# A minibinder against a plectin/eS10 N-terminal domain

The target was a plectin/eS10 N-terminal domain-containing protein from Tubulinosematidae, and the sequence used may represent just one domain of it.

Target sequence: MRRIKTEHILLMKKHLAEKNGIVVEDIVKGNHPVLNIPNLDVMCFCKSLEGKGMAKKTHVWKHSFYTLTKEGIIKLREELSYDVVLSVNLEQTANLNEETAIIN

Starting binder, 89 residues: DKKTIRFELEVAEDPKEAIKILLLLLLFLRKFFGDDPDENTIEVVRKPPGGGPPYLVATVVVDEEDVETVRSMFSQIVTYELAKRRRQQ

Computed backbone of the complex, before any changes:
Amino acid sequence: MRRIKTEHILLMKKHLAEKNGIVVEDIVKGNHPVLNIPNLDVMCFCKSLEGKGMAKKTHVWKHSFYTLTKEGIIKLREELSYDVVLSVNLEQTANLNEETAIIN
Amino acid sequence: DKKTIRFELEVAEDPKEAIKILLLLLLFLRKFFGDDPDENTIEVVRKPPGGGPPYLVATVVVDEEDVETVRSMFSQIVTYELAKRRRQQ
């Protein structure tokens, strides 16, 4: 049984709540380059979400993309609902992403 | 209702990584939606009007309800690959 540090779980939850998905290479050793968390931790956490019906896995070319389902988004944000700062920042993040994506 | 999304990636000295990012996006779209429209394309703009560096363009046609998912896929893949380069420096 693999134990994942609470700090790593919170980082993954925050990332998923903000981005609605996460990409990871199917490489056993090494760390996720964005979160700096062991790849195994990311894979185990996302596999747990998939088993709960909270995420859907798409696998191509040694990469896996986990997309939160509608139920997964709701449940994950409820788990983070005690963090008021996260909910306040969502509107500002959306504006920045929209500005960079404005092209026809 | 169908929407066309245009993703642009600047090509530095070697276009290999930009091509990889766009191919990964298209492969994920094919697998995620199960049926890719023939309208998804990748093209090279080698000499942009008005100058500037060359860039690659992926054009993706999806239903409006899927636009947010596709933007998330692209953003995640780009962020992932850029972070990998910074760590390898």

The site lay mainly on the target's strands, from Gly21 to Glu25 and from Lys56 to Thr67, the latter stretch looping round at Trp61. Helical Lys19 and a loop from Asn31 to Val34 bordered it. The binder's helix 1 lay against target Thr58, Val60 and Trp61, while its helix 2 ran from target Lys19 to Pro33.

All structures and binding effects described here were predicted by computation, not measured. Each mutant of the binder was made from, and ranked against, the best design up to that point, called the reference.

## Helix 1 and the supporting strand

Threonine 4 to arginine with isoleucine 19 to lysine ranked higher than the starting design and became the reference. Neither position, in strand 1 and helix 1 respectively, held a steady contact with the target before or after. Elsewhere, binder Glu65 gained a salt bridge to target Lys70 and binder Tyr80 settled against target His63, while some other packing was lost. Any benefit was presumably indirect.

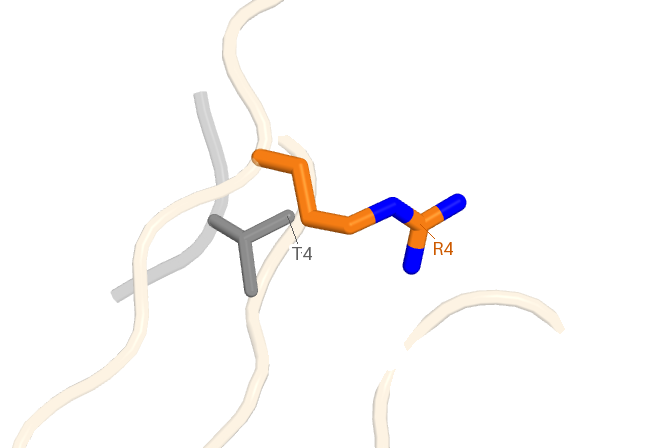
Threonine 4 to arginine, with the old side chain gray and the new one orange; target residues, blue in close-ups, are too distant to appear here. The close-ups each come from a single predicted structure, whose polar contacts are dashed; the text goes by what most predictions agree on, which may be fewer bonds.

Isoleucine 5 to leucine, phenylalanine 32 to lysine and leucine 82 to arginine together ranked higher, and all three were carried forward. Only position 32, in helix 1, touched the target. Phenylalanine had packed against target Thr67; lysine kept that packing and added a hydrogen bond. A hydrocarbon stem ending in an amino group suits threonine, which offers both a methyl and a hydroxyl. This was a plausible source of the gain, though it was not tested alone.

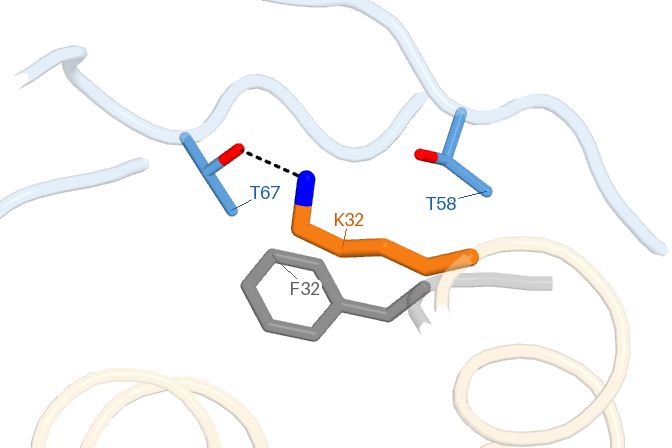
Phenylalanine 32 to lysine, with target Thr58 and Thr67.

The mutant combining phenylalanine 28 to tyrosine with lysine 84 to arginine ranked lower. In helix 1, Phe28 had rested on target Thr58, Phe65 and Thr67, and tyrosine lost Thr67, perhaps because its hydroxyl was hard to accommodate. In helix 2, arginine stayed on target Pro33 but lacked the salt bridge that lysine had made with target Glu25. Two chemically conservative mutations had each given something up.

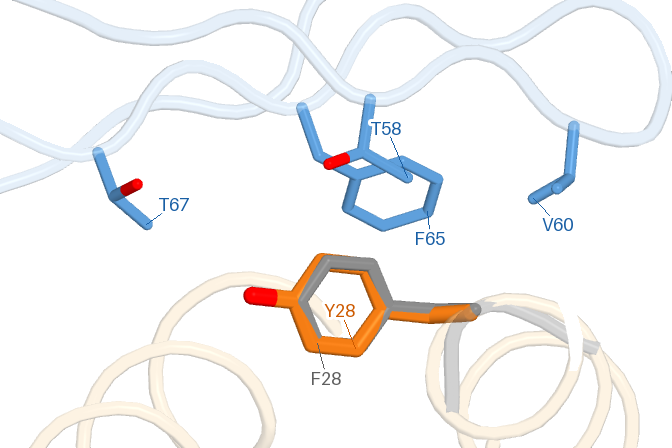
Phenylalanine 28 to tyrosine, with target Thr58, Val60, Phe65 and Thr67.

Phenylalanine 7 to leucine with glutamate 8 to isoleucine left the rank about the same, and the reference stood. These strand 1 positions had no lasting contact with the target in either form.

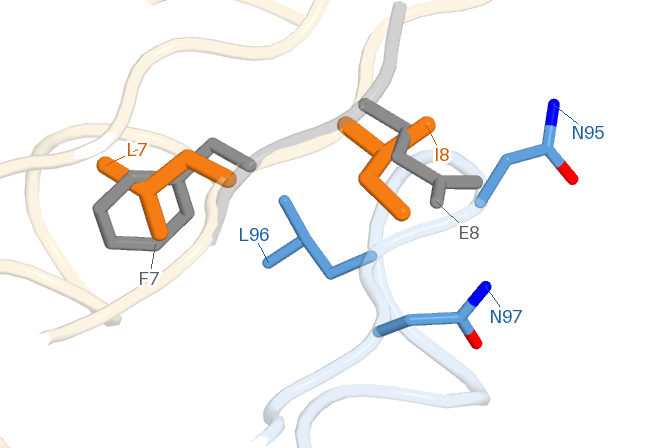
Phenylalanine 7 to leucine and glutamate 8 to isoleucine, with target Asn95, Leu96 and Asn97.

Changing leucine 27 to isoleucine and phenylalanine 28 to isoleucine gave a far lower rank. Ile27 still lay on target Val60 and Trp61, as leucine had. Ile28 kept target Phe65 but exchanged Thr58 and Thr67 for Val60. A short, branched side chain probably could not cover the surface that the flat ring had spanned. Isoleucine is also less favorable than leucine in a helix, so either mutation may have contributed.

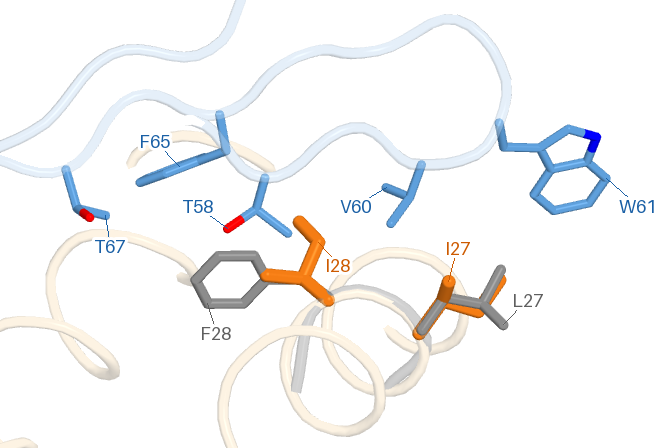
Leucine 27 to isoleucine and phenylalanine 28 to isoleucine, with target Thr58, Val60, Trp61, Phe65 and Thr67.

Phenylalanine 28 to lysine, paired with alanine 83 to tyrosine, ranked far lower. Lys28 abandoned the ring's partners and touched only target Val60, the binder shifted on the target, and binder Lys32 lost its hydrogen bond. Tyr83, in helix 2, added target Val34 to alanine's contact with Pro33. Replacing a ring with a charge on a largely nonpolar patch seemed the likelier cause.

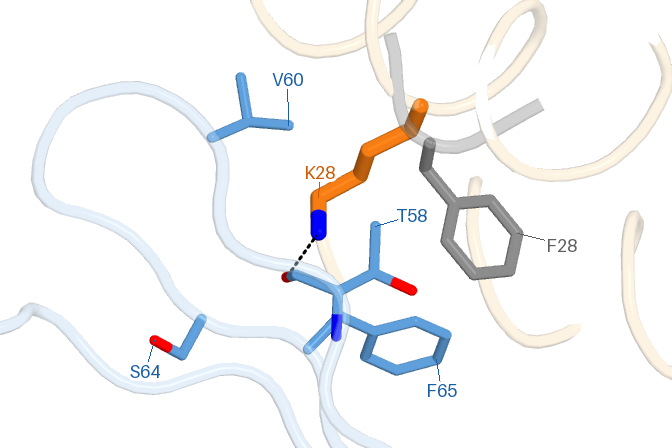
Phenylalanine 28 to lysine, with target Thr58, Val60, Ser64 and Phe65.

Phenylalanine 7 to leucine, this time with alanine 12 to arginine, ranked about level with the reference and was not kept. Leu7 merely grazed target Ala101, and loop position 12 stayed clear of the target with either side chain.

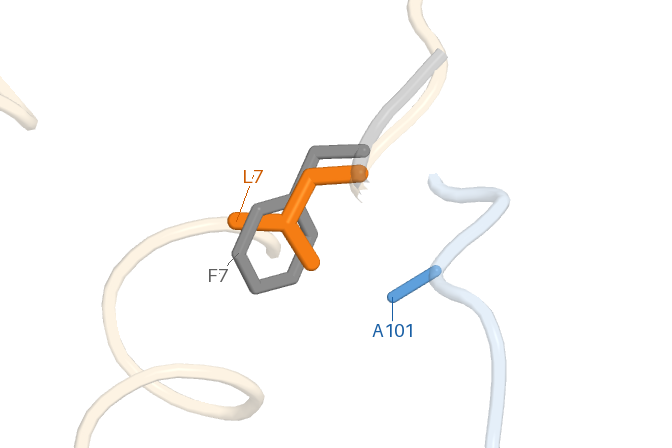
Phenylalanine 7 to leucine, with target Ala101.

## Helix 2 and the periphery

Serine 75 to glutamate with glutamine 76 to isoleucine ranked higher, making this mutant the new reference. Ser75 had only brushed target Lys19, whereas the longer, negatively charged glutamate formed a salt bridge with it. Gln76 had packed on Lys19 and hydrogen-bonded to target His15 and the backbone of Gly21. Isoleucine gave up those bonds but packed along target Lys19, Gly21, Ile22 and Val23. Covering this strand with a nonpolar group may have been worth more than polar bonds that compete with water, although the mutations shared the credit.

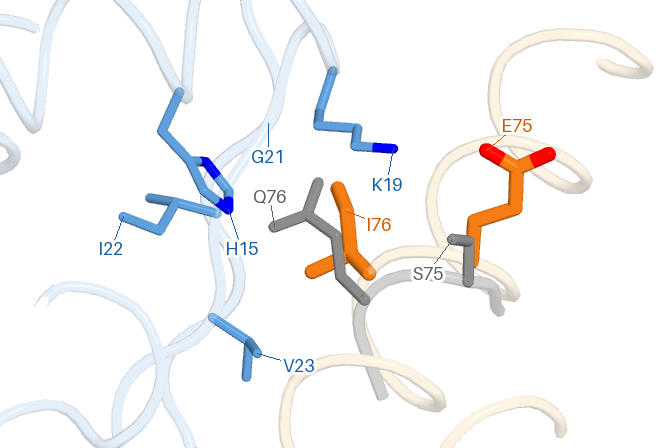
Serine 75 to glutamate and glutamine 76 to isoleucine, with target His15, Lys19, Gly21, Ile22 and Val23.

Lysine 3 to arginine with proline 53 to leucine made no appreciable difference to the rank and was set aside. Both positions, one in strand 1 and one in a loop, remained off the interface.

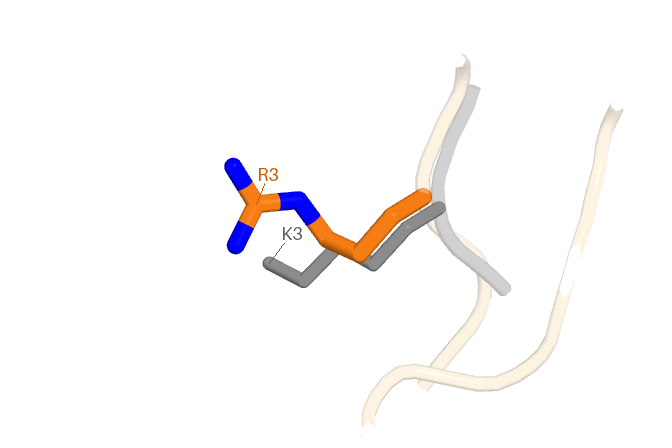
Lysine 3 to arginine, with no target residue near enough to be drawn.

A mutant carrying valine 67 to alanine, serine 72 to arginine and isoleucine 77 to threonine ranked lower. Binder position 67 made no steady contact in either form. Ser72 had hydrogen-bonded to the backbone of target Lys19; arginine bonded to that of Glu18 instead and leaned on Lys19. Ile77 had packed on target Phe65, which the smaller, more polar threonine scarcely reached, and binder Leu24 also came off that ring.

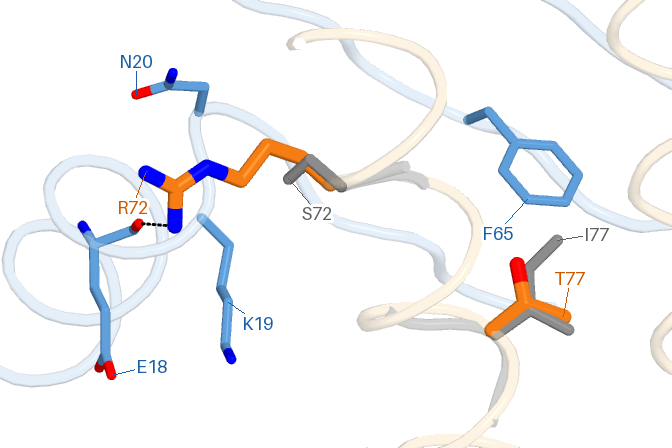
Serine 72 to arginine and isoleucine 77 to threonine, with target Glu18, Lys19, Asn20 and Phe65.

Isoleucine 77 to threonine also ranked lower when combined with threonine 79 to glutamate. Glu79 preserved threonine's contact with target Val34, though it placed a charge beside a nonpolar group. Once again, both position 77 and binder Leu24 lost their packing on target Phe65. The repetition suggested that this ring needed hydrophobic cover.

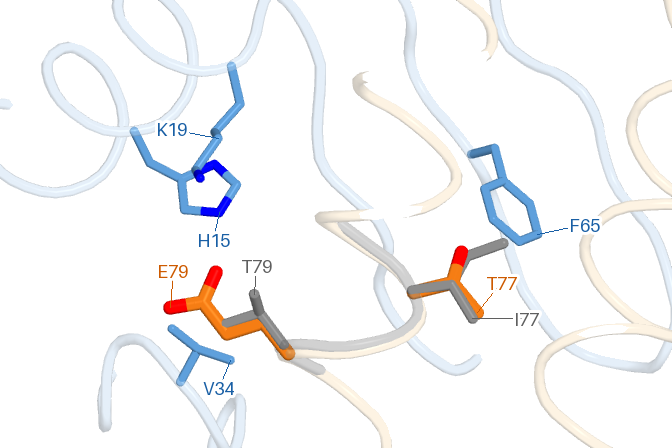
Isoleucine 77 to threonine and threonine 79 to glutamate, with target His15, Lys19, Val34 and Phe65.

With threonine 69 to glutamate and serine 72 to arginine, the rank held roughly steady, as did the reference. Position 69 only skimmed target Thr67 before and after. Arg72 again moved the backbone hydrogen bond to target Glu18, and it packed on Asn20, but it also approached the like charge of target Arg77. Those effects may have offset each other.

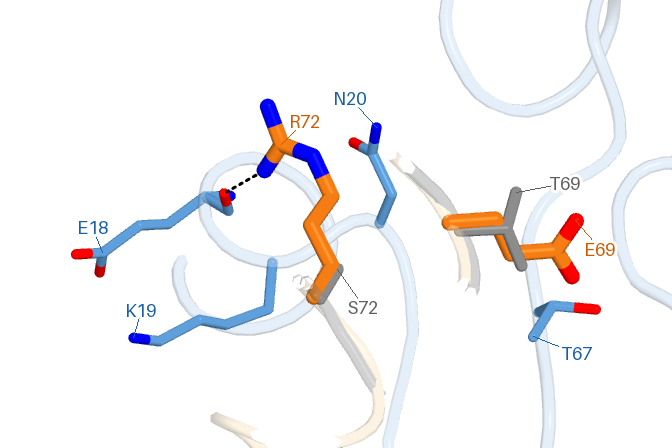
Threonine 69 to glutamate and serine 72 to arginine, with target Glu18, Lys19, Asn20 and Thr67.

Glutamate 8 to isoleucine with serine 72 to arginine likewise ranked about the same and was not adopted. Position 8 stayed out of contact, and Arg72 bonded to the backbone of target Glu18. Binder Glu75 lost its salt bridge without evident cost, hinting that this pairing was dispensable. Arg72 now appeared tolerated, which further implicated Thr77 in the earlier decline.

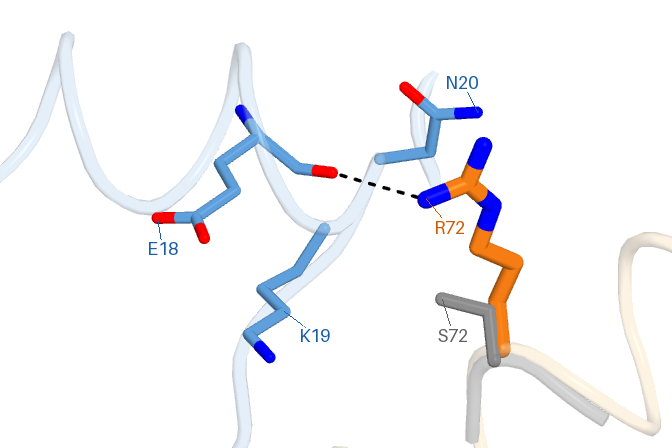
Serine 72 to arginine, with target Glu18, Lys19 and Asn20.

## The two helices across the target's strands

Tyrosine 80 to arginine, glutamate 81 to leucine and alanine 83 to isoleucine together ranked far lower. No reliable placement of the binder emerged, so the new contacts could not be read. Tyr80 had packed on target Val23, Val24, Glu25, His32 and Pro33 and hydrogen-bonded to the backbone of Glu25. By comparison, Glu81 had hardly touched target His63, and Ala83 had sat on Pro33 and Val34. Losing the tyrosine was the leading suspect, though not a proven one.

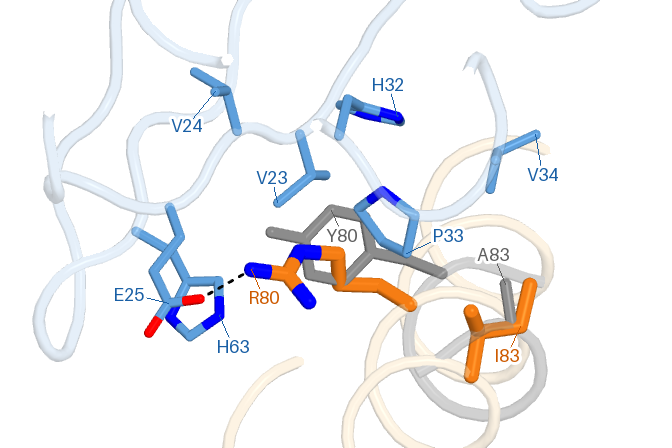
Tyrosine 80 to arginine and alanine 83 to isoleucine, with target Val23, Val24, Glu25, His32, Pro33, Val34 and His63.

Leucine 24 to phenylalanine, aspartate 66 to phenylalanine and isoleucine 76 to asparagine produced a lower rank. In helix 1, Phe24 kept leucine's contacts with target His63 and Phe65 but lost Trp61, and position 66 stayed off the interface. Asn76 hydrogen-bonded to target His15 and the backbones of Lys19 and Gly21 while releasing Ile22 and Val23. It resembled the original glutamine, and its polar bonds apparently did not repay the lost packing.

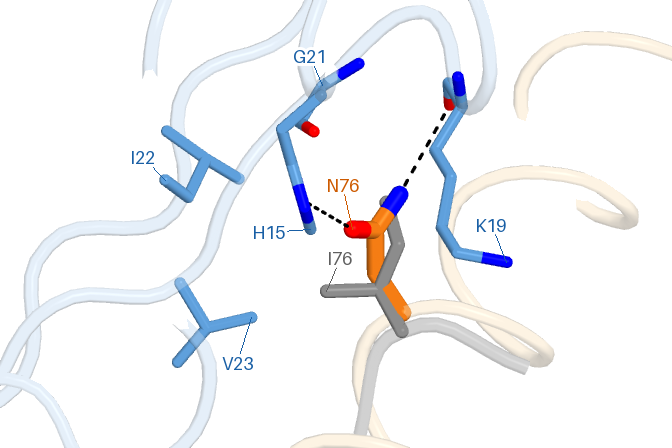
Isoleucine 76 to asparagine, with target His15, Lys19, Gly21, Ile22 and Val23.

The pair lysine 32 to isoleucine and arginine 87 to glutamine ranked lower. Ile32, whose side chain cannot hydrogen-bond, left target Thr67 for Thr58. Gln87, late in helix 2, stayed on target Pro33 but lost arginine's hydrogen bond to the backbone of Asn31. Long hydrogen-bond donors seemed to suit these edges of the site, although their separate contributions were unresolved.

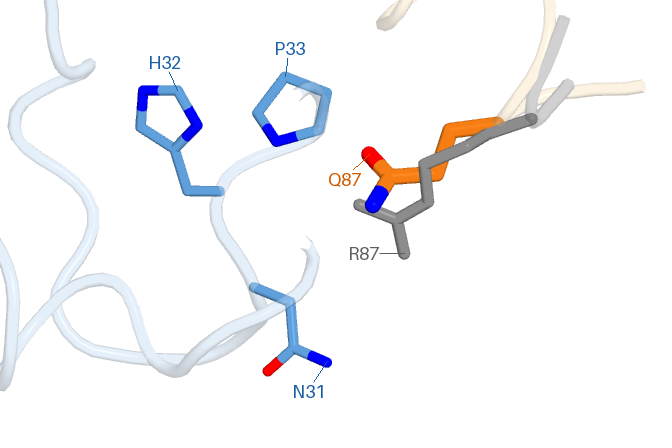
Arginine 87 to glutamine, with target Asn31, His32 and Pro33.

A far lower rank followed leucine 24 to aspartate, isoleucine 76 to leucine and tyrosine 80 to phenylalanine. Short, charged Asp24 lost target Trp61 and His63 and scarcely met Phe65, while binder Leu23 and Leu27 also came off Trp61. Leu76 no longer packed on target Val23. Phe80 kept much of tyrosine's packing and gained target His63, but lost Val24 and the hydrogen bond to the Glu25 backbone. Uncovering the target's aromatic rings was probably costly, but all three mutations had removed something.

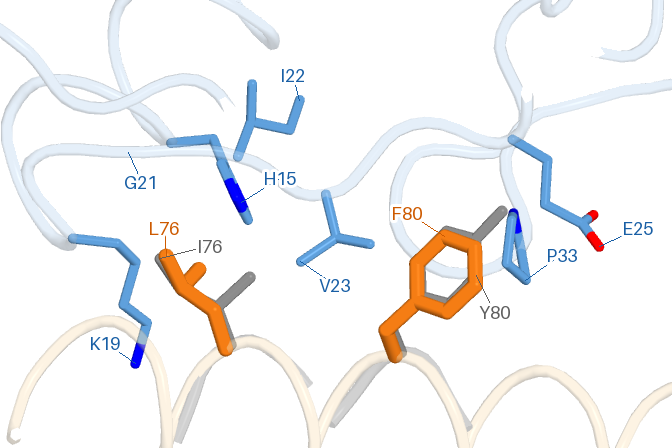
Isoleucine 76 to leucine and tyrosine 80 to phenylalanine, with target His15, Lys19, Gly21, Ile22, Val23, Glu25 and Pro33.

Phenylalanine 28 to methionine with isoleucine 76 to methionine ranked far lower. Met28, like isoleucine before it, touched target Val60 and Phe65 but neither Thr58 nor Thr67. Met76 exchanged target Val23 for Phe65. Both side chains were still hydrophobic, so shape and rigidity appeared to matter as well.

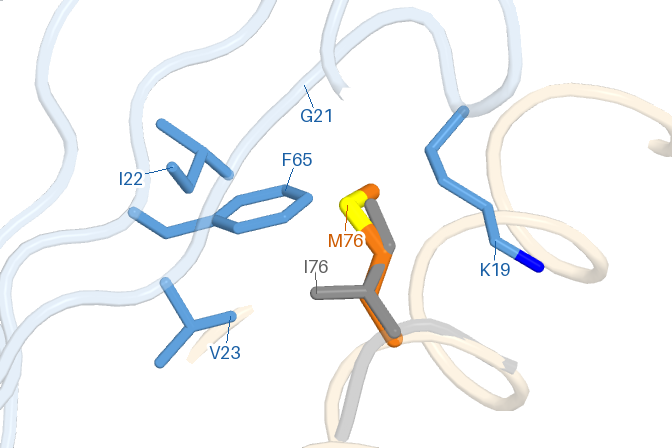
Isoleucine 76 to methionine, with target Lys19, Gly21, Ile22, Val23 and Phe65.

Isoleucine 76 to glycine with alanine 83 to tyrosine ranked lower. Glycine, which has no side chain and tends to loosen helices, retained only a faint touch on target Val23. Tyr83 met the same target residues as alanine, Pro33 and Val34. Helix 1 also lost contacts with target Trp61, suggesting that the disturbance had spread across the interface.

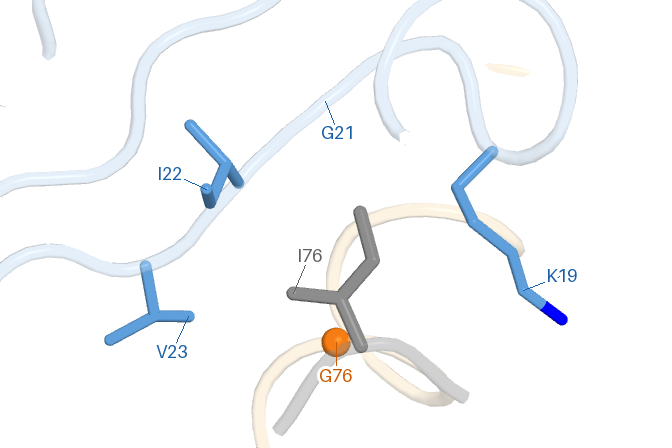
Isoleucine 76 to glycine, with target Lys19, Gly21, Ile22 and Val23.

## The assembled interface

The best design was the reference that introduced Glu75 and Ile76, and it also carried Arg4, Leu5, Lys19, Lys32 and Arg82 from earlier mutants. It ranked far higher than the starting binder, and its interface was predicted with confidence.

Final binder: DKKRLRFELEVAEDPKEAKKILLLLLLFLRKKFGDDPDENTIEVVRKPPGGGPPYLVATVVVDEEDVETVRSMFEIIVTYERAKRRRQQ

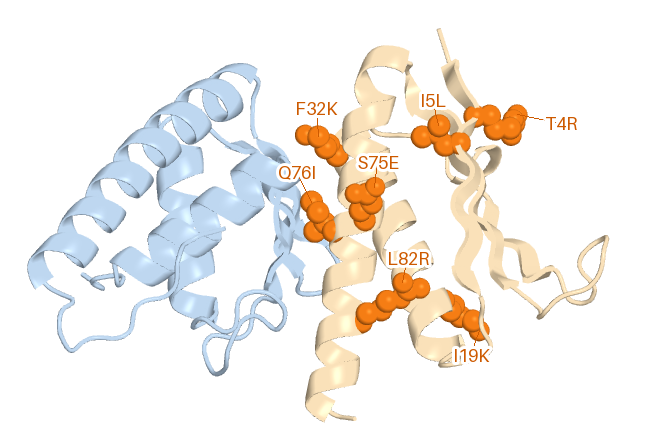
The final complex, with the target pale blue, the binder pale orange and the side chains that differ from the start as orange spheres.

Because mutations always came in groups, the preferences at single positions were inferences. The predictions favored a core of binder Phe28, a flat nonpolar ring over target Thr58, Phe65 and Thr67; Ile76, a branched hydrophobe reaching target Val23; and Tyr80, a ring able to hydrogen-bond to the backbone of target Glu25. Around that core, they favored aliphatic side chains at binder positions 23, 24, 27 and 77 to cover target Trp61, Val60 and Phe65.

At the rim, the predictions favored long polar residues: binder Lys32 for target Thr67, Lys84 for target Glu25, Arg87 for the backbone of target Asn31 and, less certainly, Glu75 for target Lys19. Binder position 72 accepted serine or arginine. The changes to avoid were charges at positions 24, 28 or 80, a smaller polar residue at 77, and even conservative substitutes for Phe28 or Ile76, since every mutant that replaced either ranked lower.